The starting design was a 63-residue minibinder made of three helices and the loops joining them. It was built against an HD domain-containing protein from Bacteria, and the target sequence used here may be only one domain of that protein.

Target sequence: MEKTLTDVIPEFALIDDEKLKKGSLATFVEALQLGGWQPEDMAEIPFTLLIEPCPQSLLAHTRGVVRVSLAVAKALMAAYPDEAAFRYDEDALIAMALLHDVGKLLEYERTANGKYVKSEWGKRQRHPDSGAELAEKHGLPQKVVDGIRYHSHEGDGKRDTVEAIIVNHADFINFEPLKLKYG

Starting design: MKEFPQYEEMRAKSRALWAAFFRGEMTEEEFREAASQLKPLPDFDDESSTEEIFQILKAAAEQ

This is the structural model for those sequences.
Amino acid sequence: MEKTLTDVIPEFALIDDEKLKKGSLATFVEALQLGGWQPEDMAEIPFTLLIEPCPQSLLAHTRGVVRVSLAVAKALMAAYPDEAAFRYDEDALIAMALLHDVGKLLEYERTANGKYVKSEWGKRQRHPDSGAELAEKHGLPQKVVDGIRYHSHEGDGKRDTVEAIIVNHADFINFEPLKLKYG
Amino acid sequence: MKEFPQYEEMRAKSRALWAAFFRGEMTEEEFREAASQLKPLPDFDDESSTEEIFQILKAAAEQ
């Protein structure tokens, strides 16, 4: 499952730290297993249930947030090379971005009619919390766990790393133009 | 969200349950049963606006 997941989401290979890469893959694999998903399902699962038809898959959204996060981090370093506030841990940034929505694999389910709805778990826990707990189980650094837990509205006023700030904004940058056009 | 202590309490209960499951303190079947006893959270998502979330949480707190 991990090899197939890396083929579907090649950005896992961008993580240089092998322990972090393995823990990030294991987190994602367990979420797939608990939700009853195969890695290939990522291309059909909607990234949100609020827009129907949803304009992007969970796969496209996850990969987009990684790409935008890296672009933002690199642009800040280029614009402000002597400013310590913009220095970032690239592996942590990539892991946070890859995993920020991982809890949606527990939050969403596919019905017999092929529609996507909130599962019983999704009605009782939002994905920032479930994803963060799962990442913590797999021993990911606290900075990565916190970036997942606080990547959305629950994290407002609580994001205390540049990486978490970037992922939060990249997430909304990937979302807001779609809401503007299709919402 | 800290303006809505009922919501934070519901989150805390759910988080504790998932943490216990992930630590191996219960089986999946025990977890599913325990989770089924929790009250559903107010219905919003990442895509909800700050104002919509505020109104949803305010209404839930008044129940």
């Amino acid at each position: 499952m991990e090899k197939t997941l890396t083929d579907v989401i090649p950005e896992f290979a961008l993580i240089d730290d092998e322990k972090l890469k393995k823990g990030s893959l294991a987190t994602f694999v367990e979420a797939l297993q608990l939700g009853g998903w195969q890695p290939e399902d990522m291309a059909e699962i909607p990234f949100t249930l609020l827009i129907e038809p949803c304009p992007q898959s969970l796969l496209a959204h996850t990969r987009g947030v990684v790409r935008v996060s890296l672009a933002v981090a690199k642009a800040l370093m280029a614009a402000y090379p002597d400013e310590a506030a913009f220095r970032y841990d690239e592996d942590a940034l990539i892991a946070m971005a890859l995993l920020h929505d991982v809890g949606k694999l527990l939050e969403y389910e596919r019905t017999a009619n092929g529609k996507y709805v909130k599962s019983e778990w999704g009605k009782r826990q939002r994905h920032p919390d479930s994803g963060a707990e799962l990442a913590e189980k797999h021993g990911l650094p606290q900075k990565v766990v916190d970036g997942i837990r606080y990547h959305s509205h629950e994290g407002d006023g609580k994001r205390d790393t540049v990486e978490a700030i970037i992922v939060n904004h990249a997430d909304f940058i990937n979302f807001e133009p779609l809401k503007l056009k299709y919402g | 969200m800290k303006e809505f202590p009922q919501y934070e309490e519901m989150r805390a209960k759910s988080r504790a349950l998932w943490a216990a499951f992930f630590r191996g303190e219960m089986t999946e079947e025990e977890f599913r049963e325990a989770a089924s006893q929790l009250k559903p959270l107010p219905d919003f998502d990442d895509e909800s606006s700050t104002e919509e979330i505020f109104q949803i949480l305010k209404a839930a707190a008044e129940q």

Two binder helices lay across a target surface centered on W121, with L34, L106 and L134 beside it. From helix 1, F21 and F22 packed on the target's L34, while R11 and R15 formed salt bridges with its D129 and E133. From helix 2, F31, R32 and A35 packed on the target's W121. The loop that followed ran along the target's K118, K123, R124 and R126, where D43, D45 and D46 supplied negative charge. E47 ended that stretch near the target's F175. Structures and effects alike were computed, the effects from scores of the modelled interface, and nothing here was measured at the bench.

### Step 1: A35I, E47H, S48Q

This step made three substitutions, one in helix 2 and two in the loop after it. The new version ranked better than the start and became the working design. I35 kept A35's packing on the target's W121 but lost a backbone H-bond to R124. E47 had bonded to the target's T48; H47 bonded to D171 instead and packed on F172 and F175. Q48 kept the backbone H-bond to H153 and added packing on L50. Histidine probably suits a site beside the acidic D171 better than glutamate does, but the three effects cannot be separated.

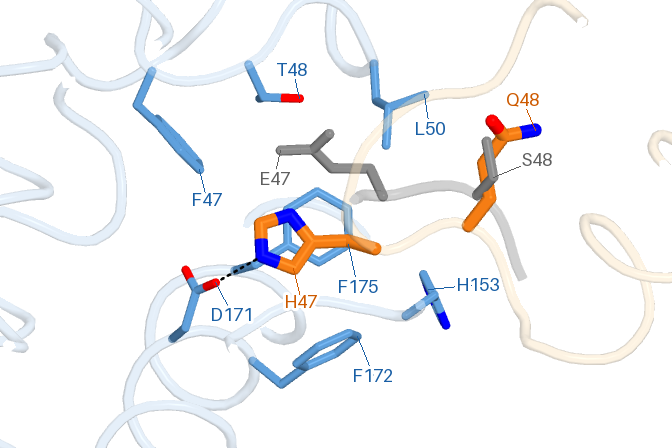
Close-up of E47H and S48Q, with old side chains gray, new ones orange and target residues, including L50, H153, D171 and F172, in blue. The close-ups each come from a single predicted structure, whose polar contacts are dashed; only those that persist from model to model count as bonds in the text.

### Step 2: M1F, E28R

The next step changed the first residue and one in helix 2. The pair was a poorer predicted binder, so the working design stood. F1 packed on the target's H153 and E154, just as M1 had. E28 had packed on L34; the R28 side chain H-bonded to L34's backbone and packed on W121. Elsewhere, binder Y7 lost its H-bond to E154. These contacts do not clearly explain the drop.

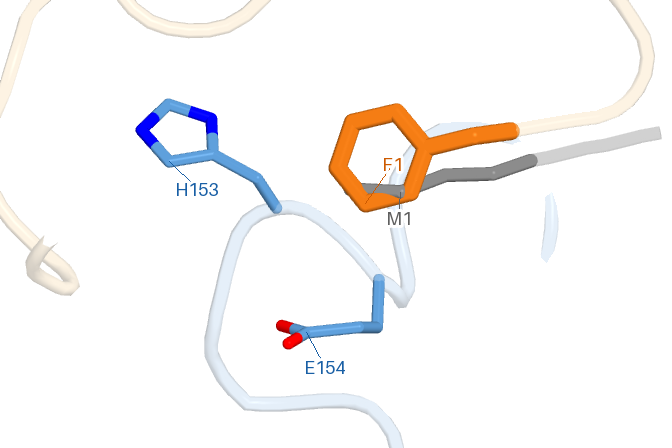
Close-up of M1F beside the target's H153 and E154.

### Step 3: W18F, R32E

Here one residue changed in each of the first two helices. The result was predicted to bind more tightly, and both substitutions were carried forward. W18 had packed broadly, from the target's W121 to L134, and H-bonded to Q125; F18 kept only the packing on W121 and Q125. R32 gave up an H-bond to the backbone of L34, while E32 formed one with W121 and still packed on it. That new bond may have helped, but the contacts do not show which substitution mattered more.

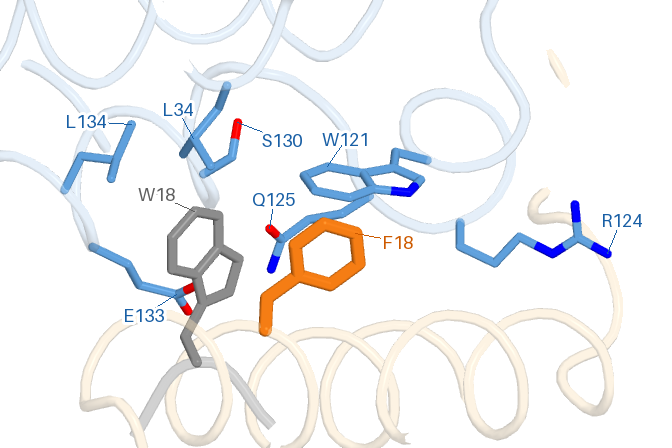
Close-up of W18F, with the target's W121, Q125, E133 and L134 among the residues drawn.

### Step 4: F18L, E32D, L41Y

This step altered both residues just introduced, along with L41 in the loop. It ranked far worse, and the working design was kept. The model could not place this variant reliably, so its new contacts are unknown. At stake were F18's packing on the target's W121 and Q125, E32's H-bond to W121, and L41's backbone-to-backbone H-bond with K123. Losing the aromatic ring at 18 may have contributed, but the three changes came together.

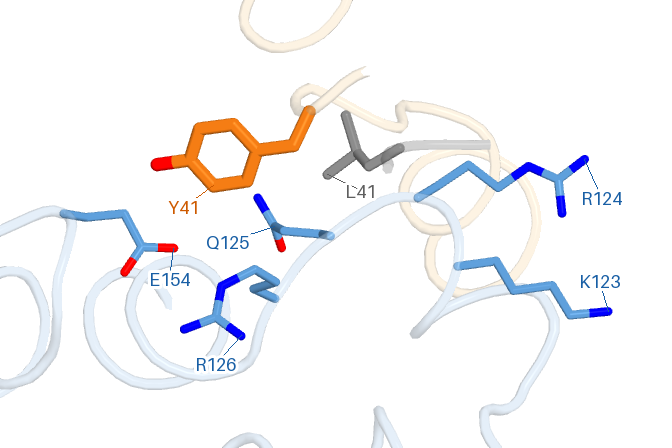
Close-up of L41Y laid onto the earlier design's pose, near the target's K123, R124 and Q125.

### Step 5: F18W, P40G

Tryptophan returned at position 18 in helix 1, and glycine replaced a loop proline. The combination was computed to be strongly unfavorable and was not kept. Again no dependable placement emerged. In the working design, F18 packed on the target's W121 and Q125, and P40 packed on R124. Glycine has no side chain and a more flexible backbone, which may have loosened the loop. An earlier working design had carried W18, so tryptophan there was not unworkable in every setting.

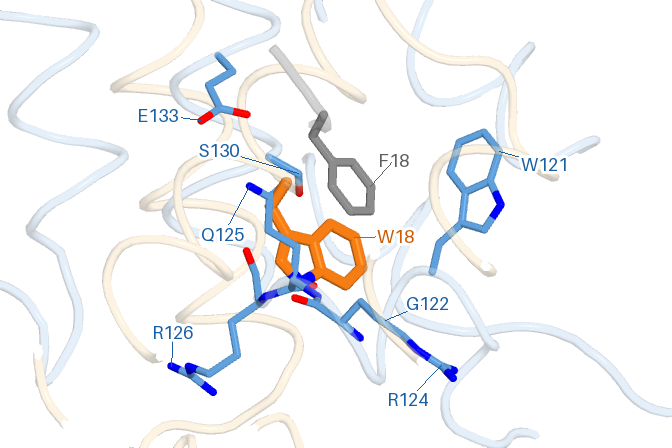
Close-up of F18W laid onto the earlier design's pose, with the target's W121, Q125 and E133 among the residues drawn.

### Step 6: A19K, D46Y

One substitution fell in helix 1 and the other in the acidic part of the loop. Together they made a far poorer predicted binder, and the working design did not change. This variant also lacked a trustworthy pose. A19 had only brushed the target's E133. D46 had done much more, with salt bridges to K104 and R126 and H-bonds to H127 and S152. Tyrosine is uncharged at ordinary pH and cannot replace those salt bridges, a likely part of the loss.

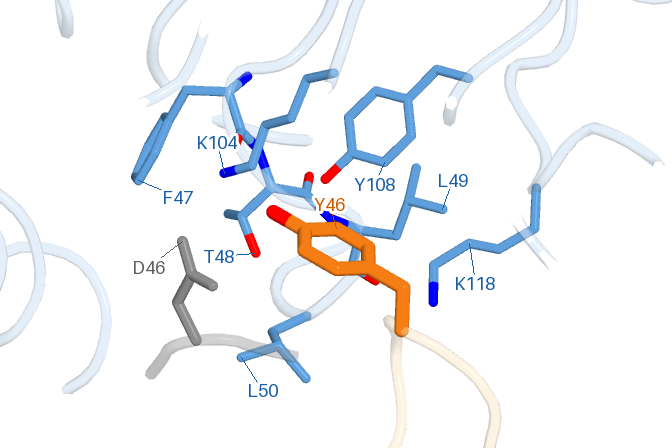
Close-up of D46Y laid onto the earlier design's pose, with the target's L50, K104, Y108 and K118 among the residues drawn.

### Step 7: E28R, K39P

E28R came back, this time paired with a loop substitution. This version ranked better and became the working design. E28 had only grazed the target's W121; R28 packed on it and its side chain H-bonded to the backbone of L34. K39 had made no lasting contact, and P39 did little more than touch R124. The longer arginine side chain probably helped at 28. Since E28R had also appeared in a losing pair, its value seems to depend on its surroundings.

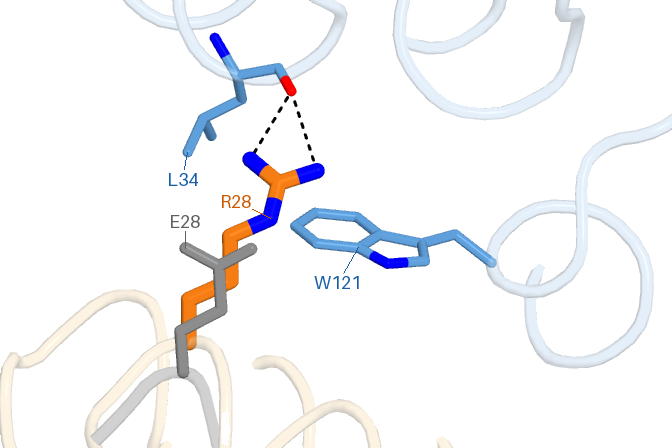
Close-up of E28R beside the target's L34 and W121.

### Step 8: F18L, F21I, D45N

Two helix 1 aromatics and one loop acid were replaced. The triple was predicted to bind far more weakly, leaving the working design in place. L18 lost F18's packing on the target's W121 and shifted toward S130 and E133. I21 made no lasting contact where F21 had packed on L34 and W121. N45 still packed on L50, as D45 had. The loss of two aromatic rings beside W121 is the likeliest reason, though the step does not separate them.

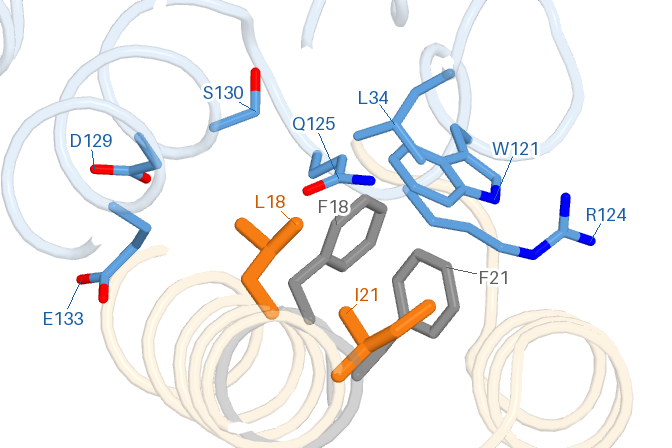
Close-up of F18L and F21I, with the target's L34, W121, Q125 and E133 among the residues drawn.

### Step 9: R15F, R28Q, F31V

This step touched helix 1 once and helix 2 twice. It ranked far worse and was set aside. R15 had formed salt bridges with the target's D129 and E133; F15 only packed on D129. Q28 kept the H-bond to L34's backbone but lost R28's packing on W121, while V31 still packed there. An uncharged phenylalanine cannot pair with those acids, which probably hurt, but the other two substitutions may have hurt too.

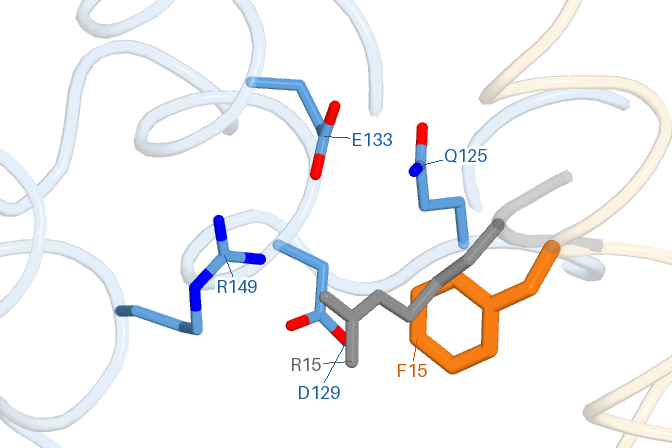
Close-up of R15F with the target's Q125, D129, E133 and R149.

### Step 10: R28E, D43N

Glutamate returned at 28 in helix 2, and a loop aspartate became asparagine. The pair was computed to be far less favorable, so R28 and D43 stayed. E28 barely met the target's W121 and lost the H-bond to L34's backbone. N43 kept an H-bond to K118 but not D43's salt bridge. Removing that negative charge probably weakened the attraction to the lysine, though its share of the loss is unclear.

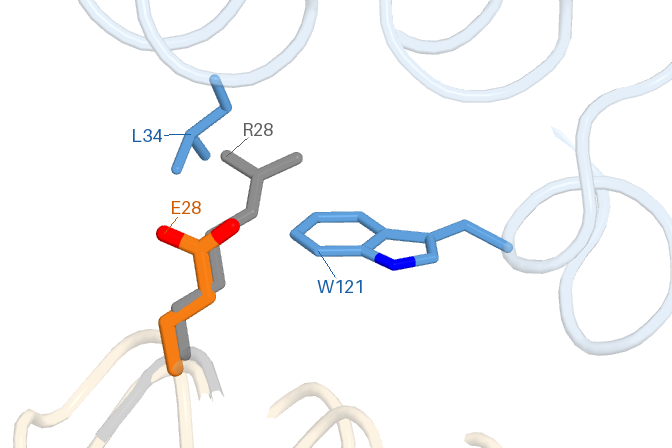
Close-up of R28E with the target's L34 and W121.

### Step 11: L38K, P40V

Both substitutions lay in the loop after helix 2. They gave a far poorer predicted binder, and the working design held. K38 kept the backbone H-bond to the target's R124, and V40 packed on K123, which P40 had only brushed. Elsewhere, E32 lost its H-bond to W121 and R15 its salt bridge with D129. K38 added positive charge close to R124, a plausible source of repulsion.

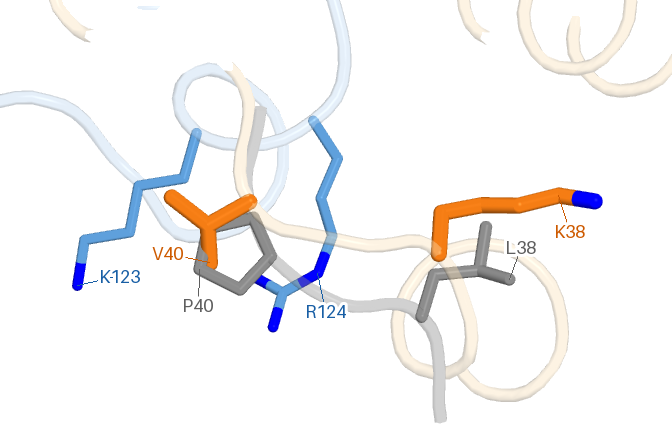
Close-up of P40V and L38K beside the target's K123 and R124.

### Step 12: E32T, L41P

The next pair replaced an acid in helix 2 and a leucine in the loop. It ranked far worse and was not carried forward. T32 hardly reached the target's W121, which E32 had both H-bonded and packed against. P41 still packed on R124 but lost L41's backbone-to-backbone H-bond with K123. Proline's ring restricts its backbone, which may explain that missing bond.

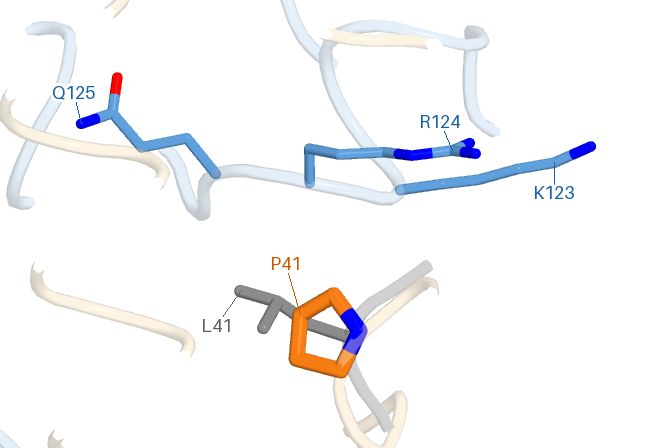
Close-up of L41P with the target's K123, R124 and Q125.

### Step 13: I35A, H47E

These substitutions restored the starting residues at 35 in helix 2 and 47 in the loop, while Q48 remained. The reversal ranked worse, so I35 and H47 were retained. A35 kept the backbone H-bond to the target's R124 but lost the packing on W121. E47 went back to bonding with T48 and lost both the D171 bond and the packing on F172. The smaller alanine side chain probably left W121 less well covered.

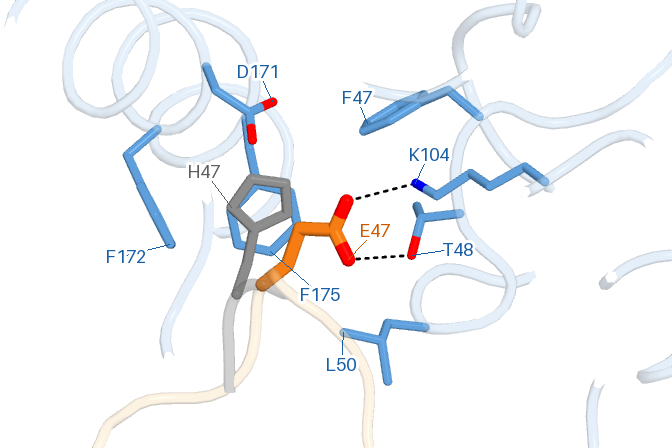
Close-up of H47E, with the target's T48, L50, D171 and F172 among the residues drawn.

### Step 14: M1S, Q48L

The first residue changed again, this time together with position 48 in the loop. The variant was predicted to bind more weakly and was dropped. M1 had only skimmed the target's H153, and S1 made no lasting contact. L48 kept the backbone H-bond to H153 but lost Q48's packing on L50. That lost packing may have counted, but the evidence is thin.

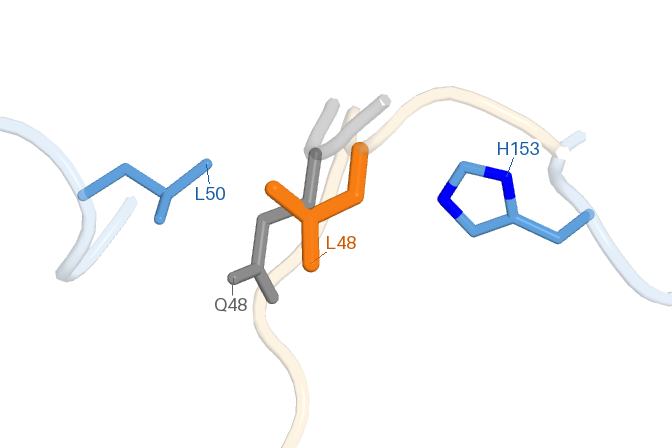
Close-up of Q48L with the target's L50 and H153.

### Step 15: D45L, H47L, I53A

Two loop residues and one in helix 3 were replaced. The triple was a far poorer predicted binder, and the working design remained. L45 packed on the target's R126 instead of L50. L47 lost H47's H-bond to D171 and its packing on F172 and F175. A53 no longer packed on H153. Leucine cannot make a side-chain H-bond to D171, a probable cost among several.

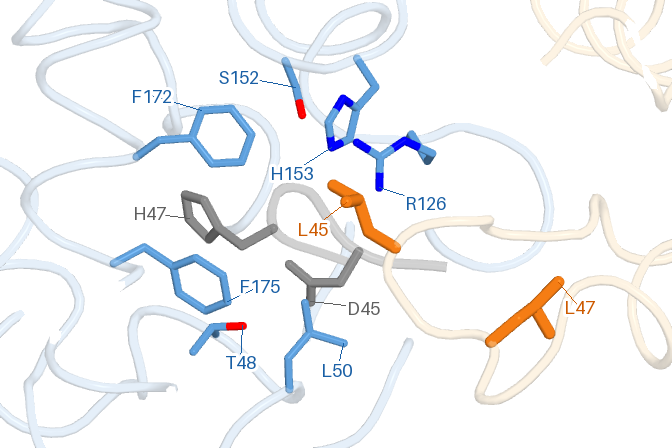
Close-up of D45L and H47L, with the target's L50, R126, F172 and F175 among the residues drawn.

### Step 16: F31Y, E32D

Two neighboring helix 2 residues changed. Together they ranked far worse and were rejected. Y31 still packed on the target's W121, as F31 had. D32 scarcely touched W121 and lost E32's H-bond to it. Aspartate's shorter side chain probably could not reach as well, though a cost from Y31 cannot be excluded.

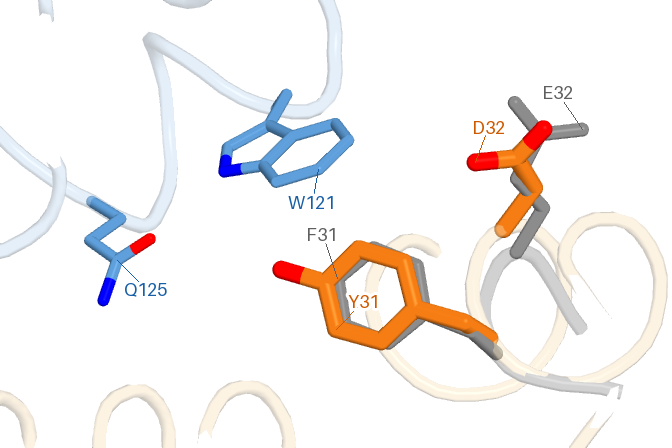
Close-up of F31Y and E32D with the target's W121 and Q125.

### Step 17: F22Y, E32K, D45E

This step combined one substitution in each of the first two helices with one in the loop. It was computed to be unfavorable, and the working design stayed as it was. Y22 gained an H-bond to the target's Q125 but lost packing on L106. K32 made no lasting contact. E45 gained a salt bridge with K118 and an H-bond to Y108, yet sat near the like-charged E107. The extra contacts at 45 evidently did not make up for losses elsewhere, perhaps including E32's bond to W121.

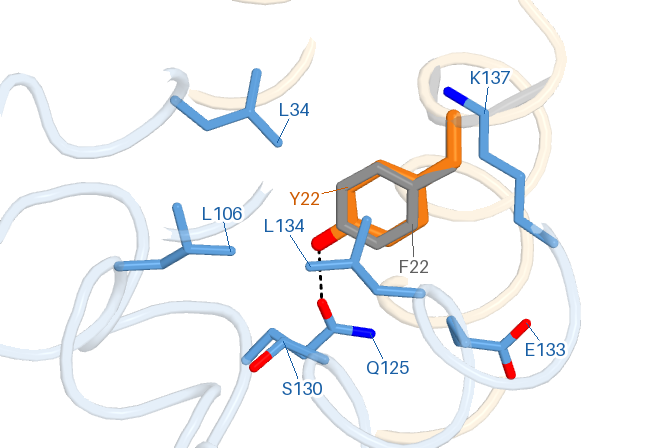
Close-up of F22Y, with the target's L34, L106, Q125 and L134 among the residues drawn.

### Step 18: F22W, H47Y

A larger aromatic went in at 22 in helix 1, and tyrosine replaced histidine at 47 in the loop. The pair ranked better and was carried forward. W22 kept F22's packing on the target's L34, L106, E133 and L134, and exchanged a backbone H-bond to K137 for an H-bond to E133. Y47 kept the D171 bond, added one to H61, and packed on F47 and T48 as well as F172 and F175. Tyrosine's larger ring and hydroxyl probably suit this mixed pocket, though W22 may share the credit.

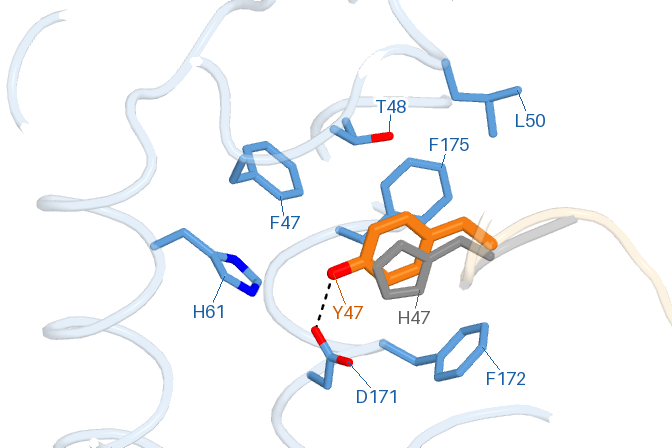
Close-up of H47Y, with the target's H61, D171, F172 and F175 among the residues drawn.

### What this target wants from a binder

The version from step 18 was the best overall, and it ranked far better than the starting design.

Final design: MKEFPQYEEMRAKSRALFAAFWRGEMTREEFEEAISQLPPLPDFDDYQSTEEIFQILKAAAEQ

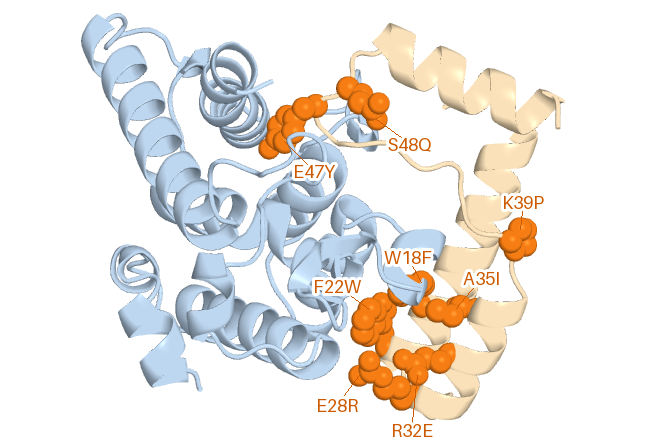
The whole final complex, target pale blue and binder pale orange, with side chains that differ from the start shown as orange spheres.

The predictions favor an aromatic and greasy face around the target's W121 and L34: phenylalanine at 18, 21 and 31, tryptophan at 22, and isoleucine at 35. Every step that put leucine at 18, isoleucine at 21, or valine or tyrosine at 31 lost ground, always in company with other changes. Beside this face, glutamate at 32 appears well matched to W121; aspartate, threonine and lysine all appeared in losing steps. Arginine is favored at 28, with the caution that it also featured in one losing pair. R15 is best kept for the target's acidic D129 and E133.

The loop should stay acidic where the target is basic, with D43 facing K118 and D46 facing K104 and R126. D45 is also worth keeping, since asparagine, leucine and glutamate there all came in losing combinations. L38, P40 and L41 are safer left alone. At 47, the predictions favor an aromatic side chain that can also H-bond, tyrosine above histidine, while glutamate and leucine fared worse.

What to avoid is lost charge opposite the target's charged residues, added positive charge near R124, and small or short side chains against W121. Most substitutions were tested in groups, so these are leanings for single positions, not proofs.